# Editing a minibinder against a Flavobacteriaceae phosphotyrosine protein phosphatase

The target was a phosphotyrosine protein phosphatase from Flavobacteriaceae, possibly one domain of a larger protein.

Target sequence: MRILFICSANKQRSKTAEDYFASKFPEHEFLSAGTNSKICRKEGTTELTEVLLEWADKVYAMEKKHLDQIQKHTGSKYYTKVTVLNIPDIYGYYDKGLLKILDERIML

Starting binder, 90 residues: MSLKLQAVLFRSEHGGRGNPSEEVRRRAERVERLIRRGAPSEEVEEAKEAAKEALREALRRSGIFSSDEEIEQQVAAMFRNQERLARLLQ

The site ran from the target's helical D19, A22 and S23, across strand residues E29 to L31, to a greasy patch around V51 and W55. Binder helix 3 lay along this surface, while binder loops reached the target's E43, T45, Y93 and Y94.

All structures and binding outcomes here were computed, and none was measured. Each mutant was built from, and compared with, the best binder so far, called the working design.

## R11→E

Introducing R11→E gave no real shift in predicted binding. The loop arginine had touched target E43 and hydrogen-bonded to its backbone. Glutamate found no steady partner, the pose moved, and binder V8 left target T45, so those contacts seemed dispensable. The edit was not kept.

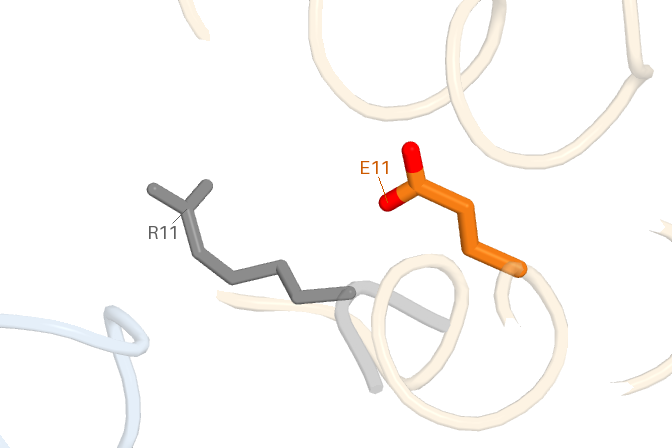
R11→E with the old binder laid onto the new pose, old side chain gray and new orange; target residues would be blue, but none is close enough to draw. Only one of the repeated predictions is pictured each time, with dashes for its possible hydrogen bonds; the text counts only contacts that most of the models share.

## E45→R

The E45→R mutant had modelled binding on par with the working design and was set aside. Neither side chain at this helix 2 position steadily touched the target, which probably explained why the charge reversal mattered so little.

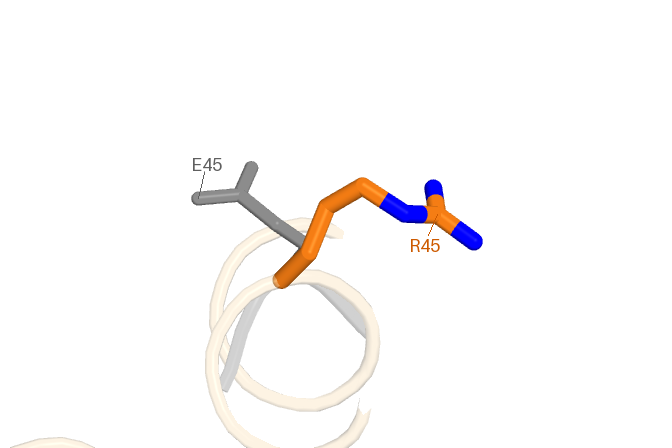
E45→R, with no target residue close enough to draw.

## G18→A and A77→V

G18→A in a loop, with A77→V in helix 3, strengthened predicted binding, and both were kept. Position 18 made no steady contact either way. Valine's extra methyls extended position 77's reach from target A22 to S23, plausibly a snugger fit, though neither edit was tested alone. The gain came despite binder V8 leaving target T45, and binder Q74 and N81 losing hydrogen bonds to the target backbone.

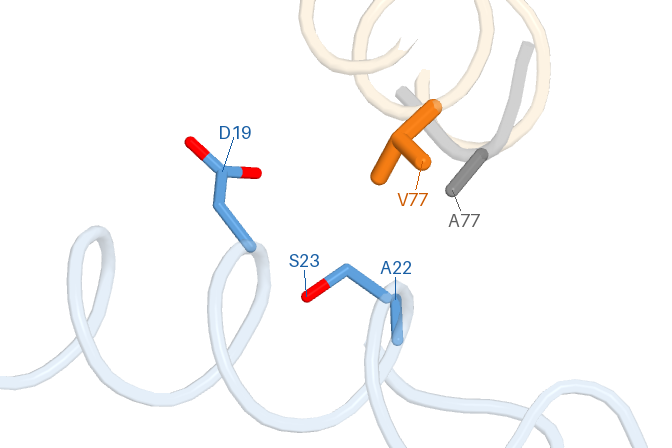
A77→V beside target D19, A22 and S23.

## R11→E on the updated design

R11→E was expected to leave affinity intact and was not kept. Here arginine had no steady contact to lose, and glutamate only grazed target Q12.

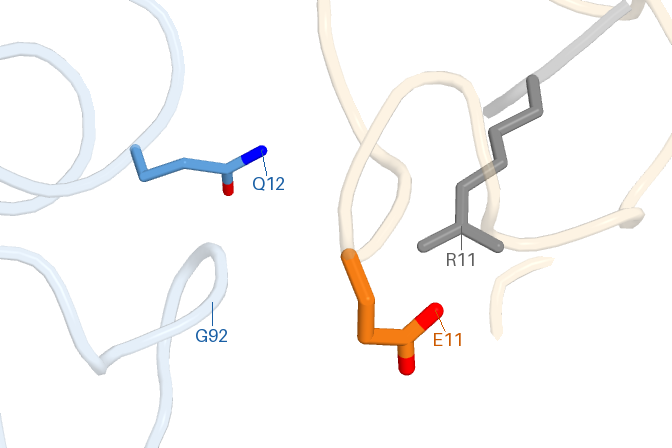
R11→E near target Q12 and G92, with the old binder laid onto the new pose.

## K4→Q and E13→R

Introducing K4→Q and E13→R brought a decline in predicted binding, so both were dropped. Loop position 4 went from brushing target G44 and T45 to brushing only G44, and position 13 stayed unengaged. Binder V8 lost its contact with target K11, but these small changes did not clearly explain the result.

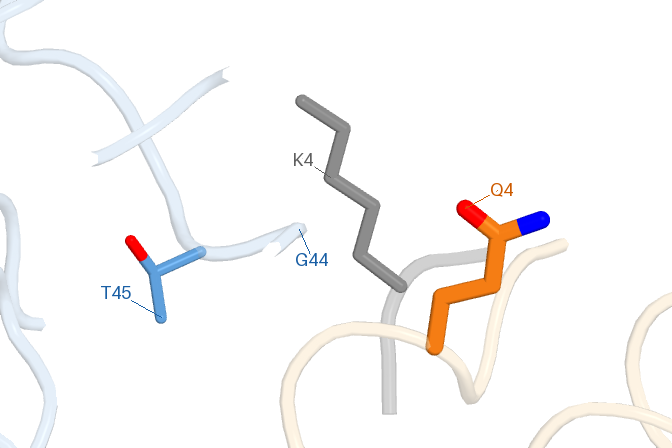
K4→Q beside target G44 and T45.

## V8→E and R25→L

With V8→E and R25→L, modelled binding was weaker than the working design's, and the pair was discarded. The loop valine had rested against target K11, whereas glutamate only skimmed target E43, a like charge. In helix 1, leucine lost arginine's faint contact with E43, and the pose shifted. Both edits may have made the binder less welcoming to that acid.

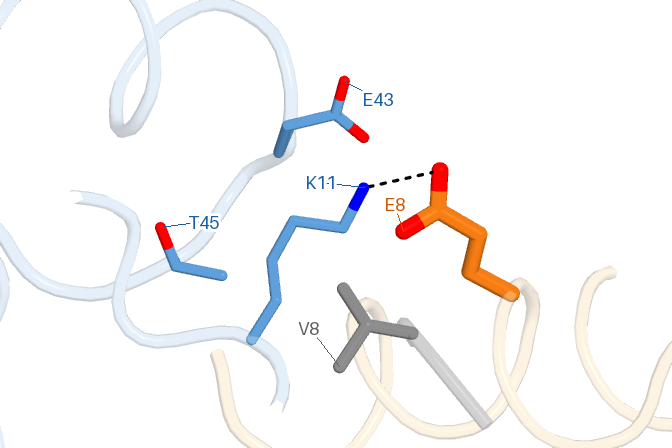
V8→E near target K11, E43 and T45.

## F65→Y

F65→Y, in a binder loop, greatly weakened predicted binding and was rejected. Phenylalanine had leaned against target Y94, and with tyrosine the binder could not be placed reliably. A single added hydroxyl was the only difference, suggesting little tolerance for extra length or polarity there.

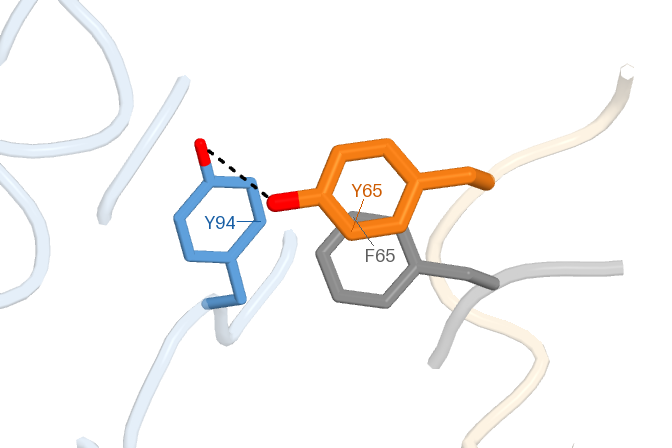
F65→Y beside target Y94.

## L88→M

L88→M was expected to lower affinity and was dropped. This helix 3 leucine had touched target V51 and W55, while methionine reached L31, L52 and W55. Elsewhere, binder V8 and I64 lost target K11 and Y93, and binder R84 lost its salt bridge to target E29. The longer side chain may have disturbed how the helix sat.

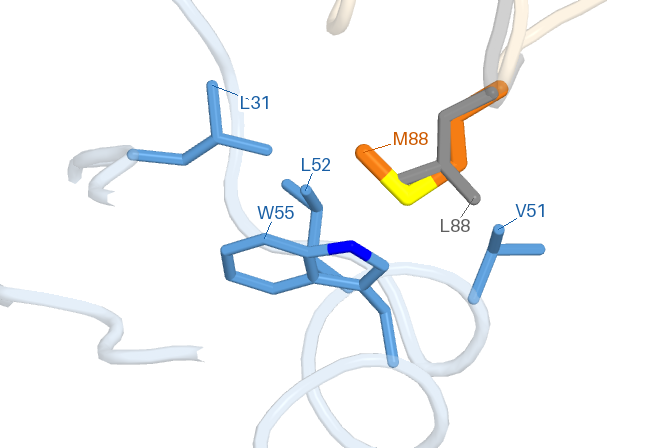
L88→M among target L31, V51, L52 and W55.

## Q6→N and V8→S

Introducing Q6→N and V8→S produced no appreciable change in computed binding, and neither was kept. Their loop contacts with target K15 and K11, respectively, faded to light touches around K11, Q12 and K15. Close packing there was apparently not essential.

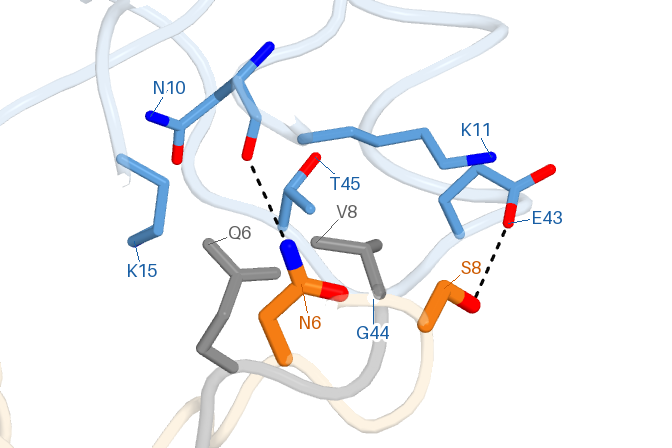
Q6→N and V8→S near target N10, K11, K15 and residues E43 to T45.

## Q6→D and F65→V

The Q6→D, F65→V mutant was predicted to bind far more weakly than the working design and was rejected. Glutamine had contacted target K15 and phenylalanine target Y94, but no dependable pose remained. Losing the ring was a reasonable suspect, given position 65's sensitivity, though aspartate could have contributed.

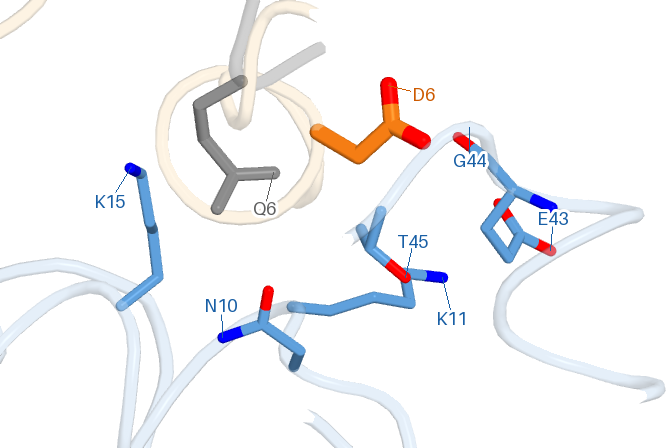
Q6→D near target K11, K15 and T45, with the mutant laid onto the earlier design's pose.

## R84→L and L85→F

R84→L and L85→F, neighbours in helix 3, sharply weakened modelled binding and were discarded. Arginine had formed a salt bridge with target E29, and leucine had nestled against target L31 and T46. The mutant's placement was uncertain. Removing the charge, crowding the leucine's space, or both could have been responsible.

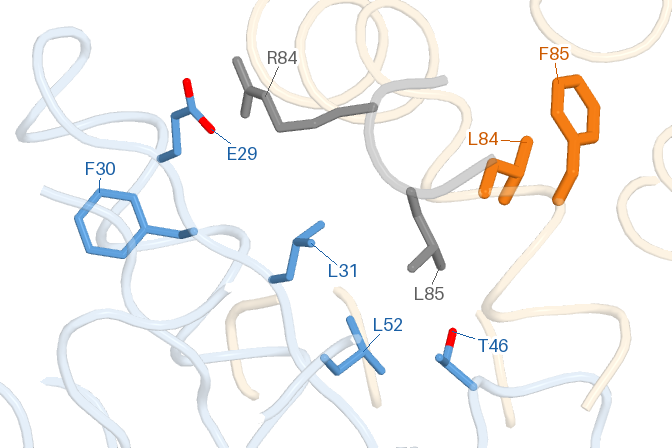
R84→L and L85→F near target E29, L31 and T46, with the mutant laid onto the earlier design's pose.

## L85→I and L88→Y

L85→I with L88→Y was expected to lower affinity greatly, and neither was kept. The leucines had covered target L31, T46, V51 and W55, and their replacements gave no trustworthy complex. Isoleucine branches nearer the backbone and tyrosine is much bulkier, so either may have fitted poorly.

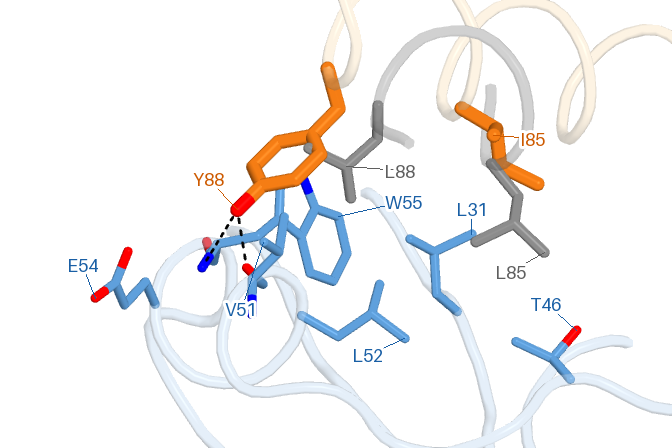
L85→I and L88→Y near target L31, T46, V51 and W55.

## S21→D and L88→A

Introducing S21→D and L88→A improved predicted binding, and both joined the working design. Loop position 21 had no steady contact before or after. Alanine kept target W55 but gave up V51, and binder R84 lost its salt bridge to target E29. Meanwhile, binder Q6 reached target T45, the backbone of binder V8 hydrogen-bonded to target Q12, and binder R25 bonded to the target's K42 backbone. A smaller residue 88 may have let the binder settle differently, but the edits were not separated.

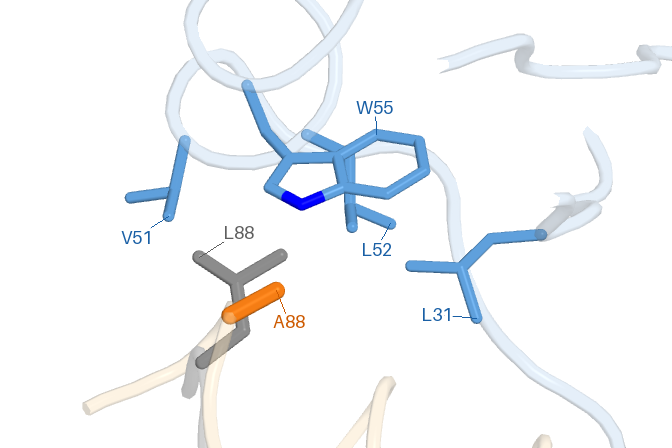
L88→A beside target L31, V51, L52 and W55.

## Q82→A

The Q82→A mutant showed stronger modelled binding and became the working design. This helix 3 glutamine had only brushed target K15 and E18, and alanine made no steady contact. Trimming it perhaps removed a flexible polar group that gained little from being there, and alanine also suits helices.

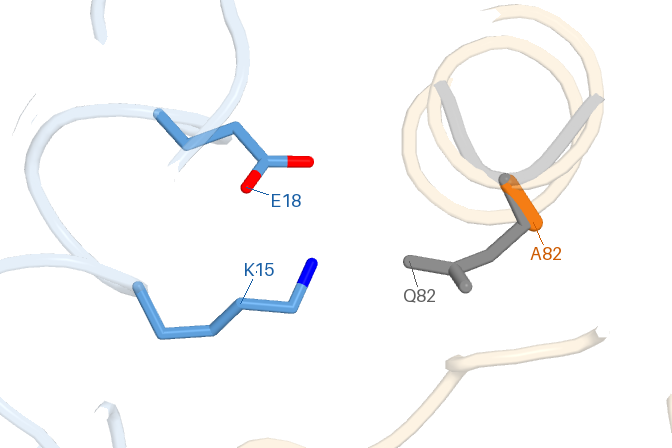
Q82→A near target K15 and E18.

## E13→R and N19→H

E13→R and N19→H, both in a loop, strengthened predicted binding and were carried forward. Previously unengaged, position 13 now hydrogen-bonded to the backbone of target Y91, while position 19 still had no steady partner. The binder's A7 backbone bonded to target K15, F10 replaced L9 against target Y93, and R11 replaced V8 against target K11. Binder L85 lost target L52. E13→R had made no such bond alongside K4→Q, so its value probably depended on context.

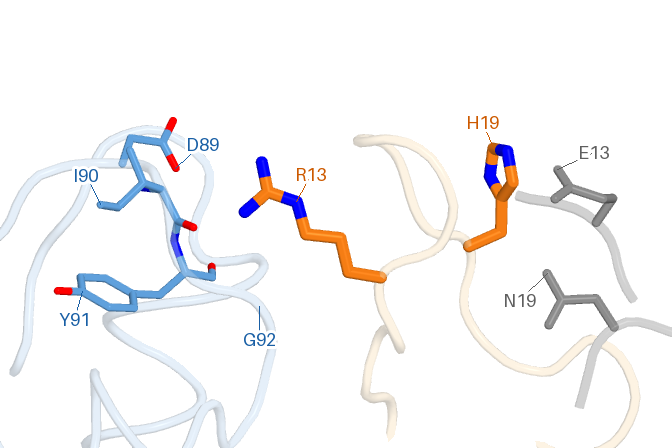
E13→R and N19→H, with target D89 to G92 drawn and the old binder laid onto the new pose.

## A82→R and A88→L

A82→R with A88→L was expected to reduce affinity substantially, and both were rejected. Arginine gained a salt bridge with target E18 and a hydrogen bond to T46, but sat near the positive K15. Leucine regained target V51 alongside W55. Binder A7, F10 and R11 lost their new contacts, suggesting that added bulk or charge repulsion outweighed the local gains.

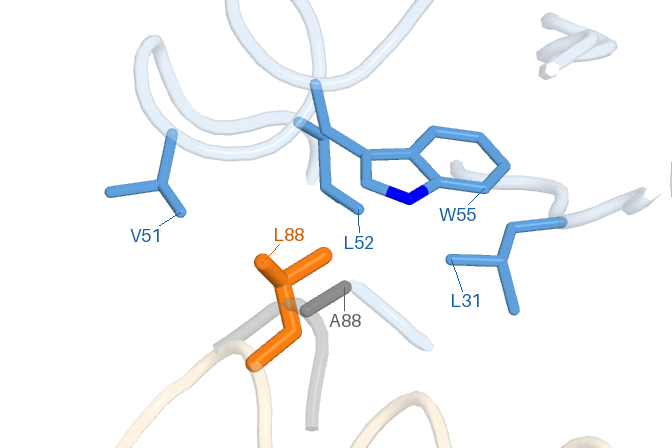
A88→L beside target L31, V51, L52 and W55.

## F10→L and Q74→A

Introducing F10→L and Q74→A caused a large drop in predicted binding, and neither was kept. Loop position 10 lost target Y93, and helix 3 position 74 lost hydrogen bonds to Y93 and Y94. Binder Q6, A7 and R11 also shed contacts. New ones from binder L5 and L9 around target K15 apparently could not compensate.

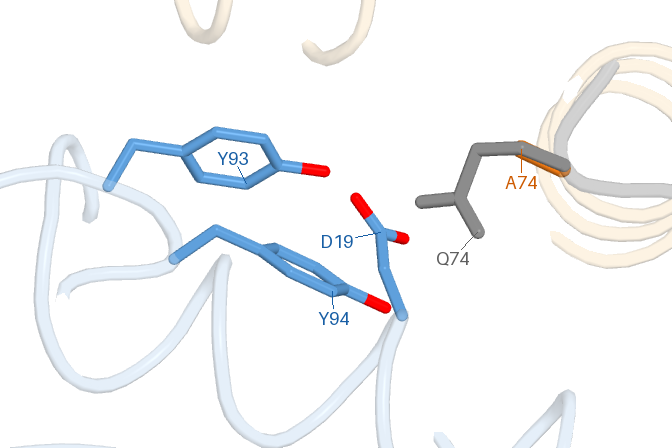
Q74→A near target D19, Y93 and Y94.

## K4→L and Q74→A

The K4→L, Q74→A mutant had far weaker modelled binding than the working design and was discarded. Position 4 had no steady contact either way, while alanine again lost both tyrosine hydrogen bonds, although binder Q73 picked up target S23. Two large declines sharing Q74→A pointed toward that glutamine without isolating it.

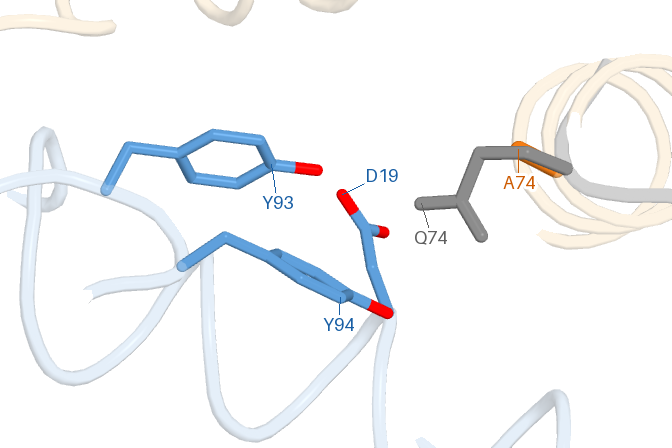
Q74→A with target D19, Y93 and Y94.

## F65→Y and L89→Q

F65→Y, paired with L89→Q in helix 3, severely weakened predicted binding and was rejected. The original residues had touched target Y94 and L52, and the mutant yielded no reliable pose. Glutamine is a less natural partner for leucine, but F65→Y had already been this disruptive alone, leaving L89→Q's effect unknown.

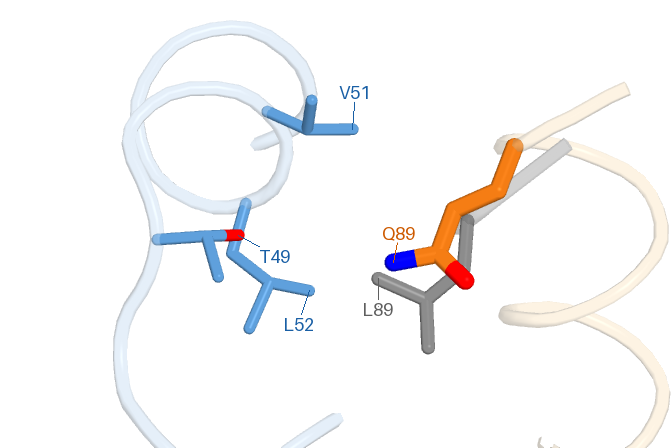
L89→Q near target T49, V51 and L52.

## The overall best design

The best design emerged from the E13→R, N19→H mutant and also carried G18→A, S21→D, A77→V, Q82→A and L88→A. It had a confidently modelled interface and far better predicted binding than the start.

Final sequence: MSLKLQAVLFRSRHGGRAHPDEEVRRRAERVERLIRRGAPSEEVEEAKEAAKEALREALRRSGIFSSDEEIEQQVAVMFRNAERLARALQ

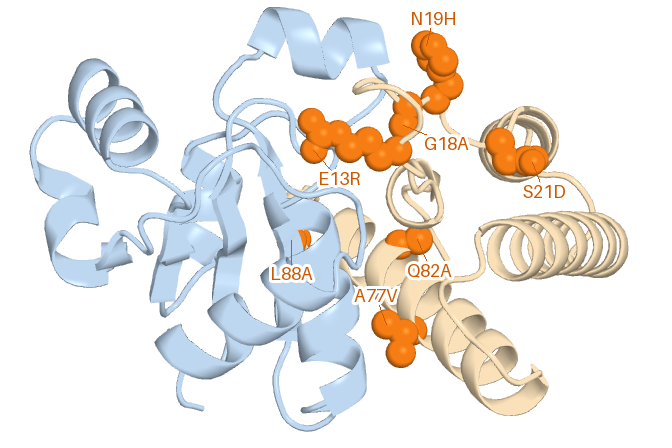
The whole final complex, target pale blue and binder pale orange, with side chains that differ from the start as orange spheres.

## What this target wants from a binder

The predictions favored surrounding target Y93 and Y94 with nonpolar side chains at binder F10, I64 and F65, plus hydrogen bonds from Q74. Evidence was most direct for phenylalanine at 65, where even tyrosine was strongly disfavored.

Along binder helix 3, they favored compact nonpolar residues: V77 against target A22 and S23, L85 against L31 and T46, and A88 against W55, with L89 retained beside L52. Alanine was preferred at 82. Binder R80, N81 and R84 supplied hydrogen bonds, as did loop residues Q6, A7, R11 and R13, though the R84 salt bridge was dispensable.

The changes to avoid, by these predictions, were replacing F65 or Q74, reshaping L85, and adding bulk at 82 or 88, although much of that evidence came from paired edits. Extra contacts at an edited residue did not guarantee better modelled binding, particularly when the loops lost theirs.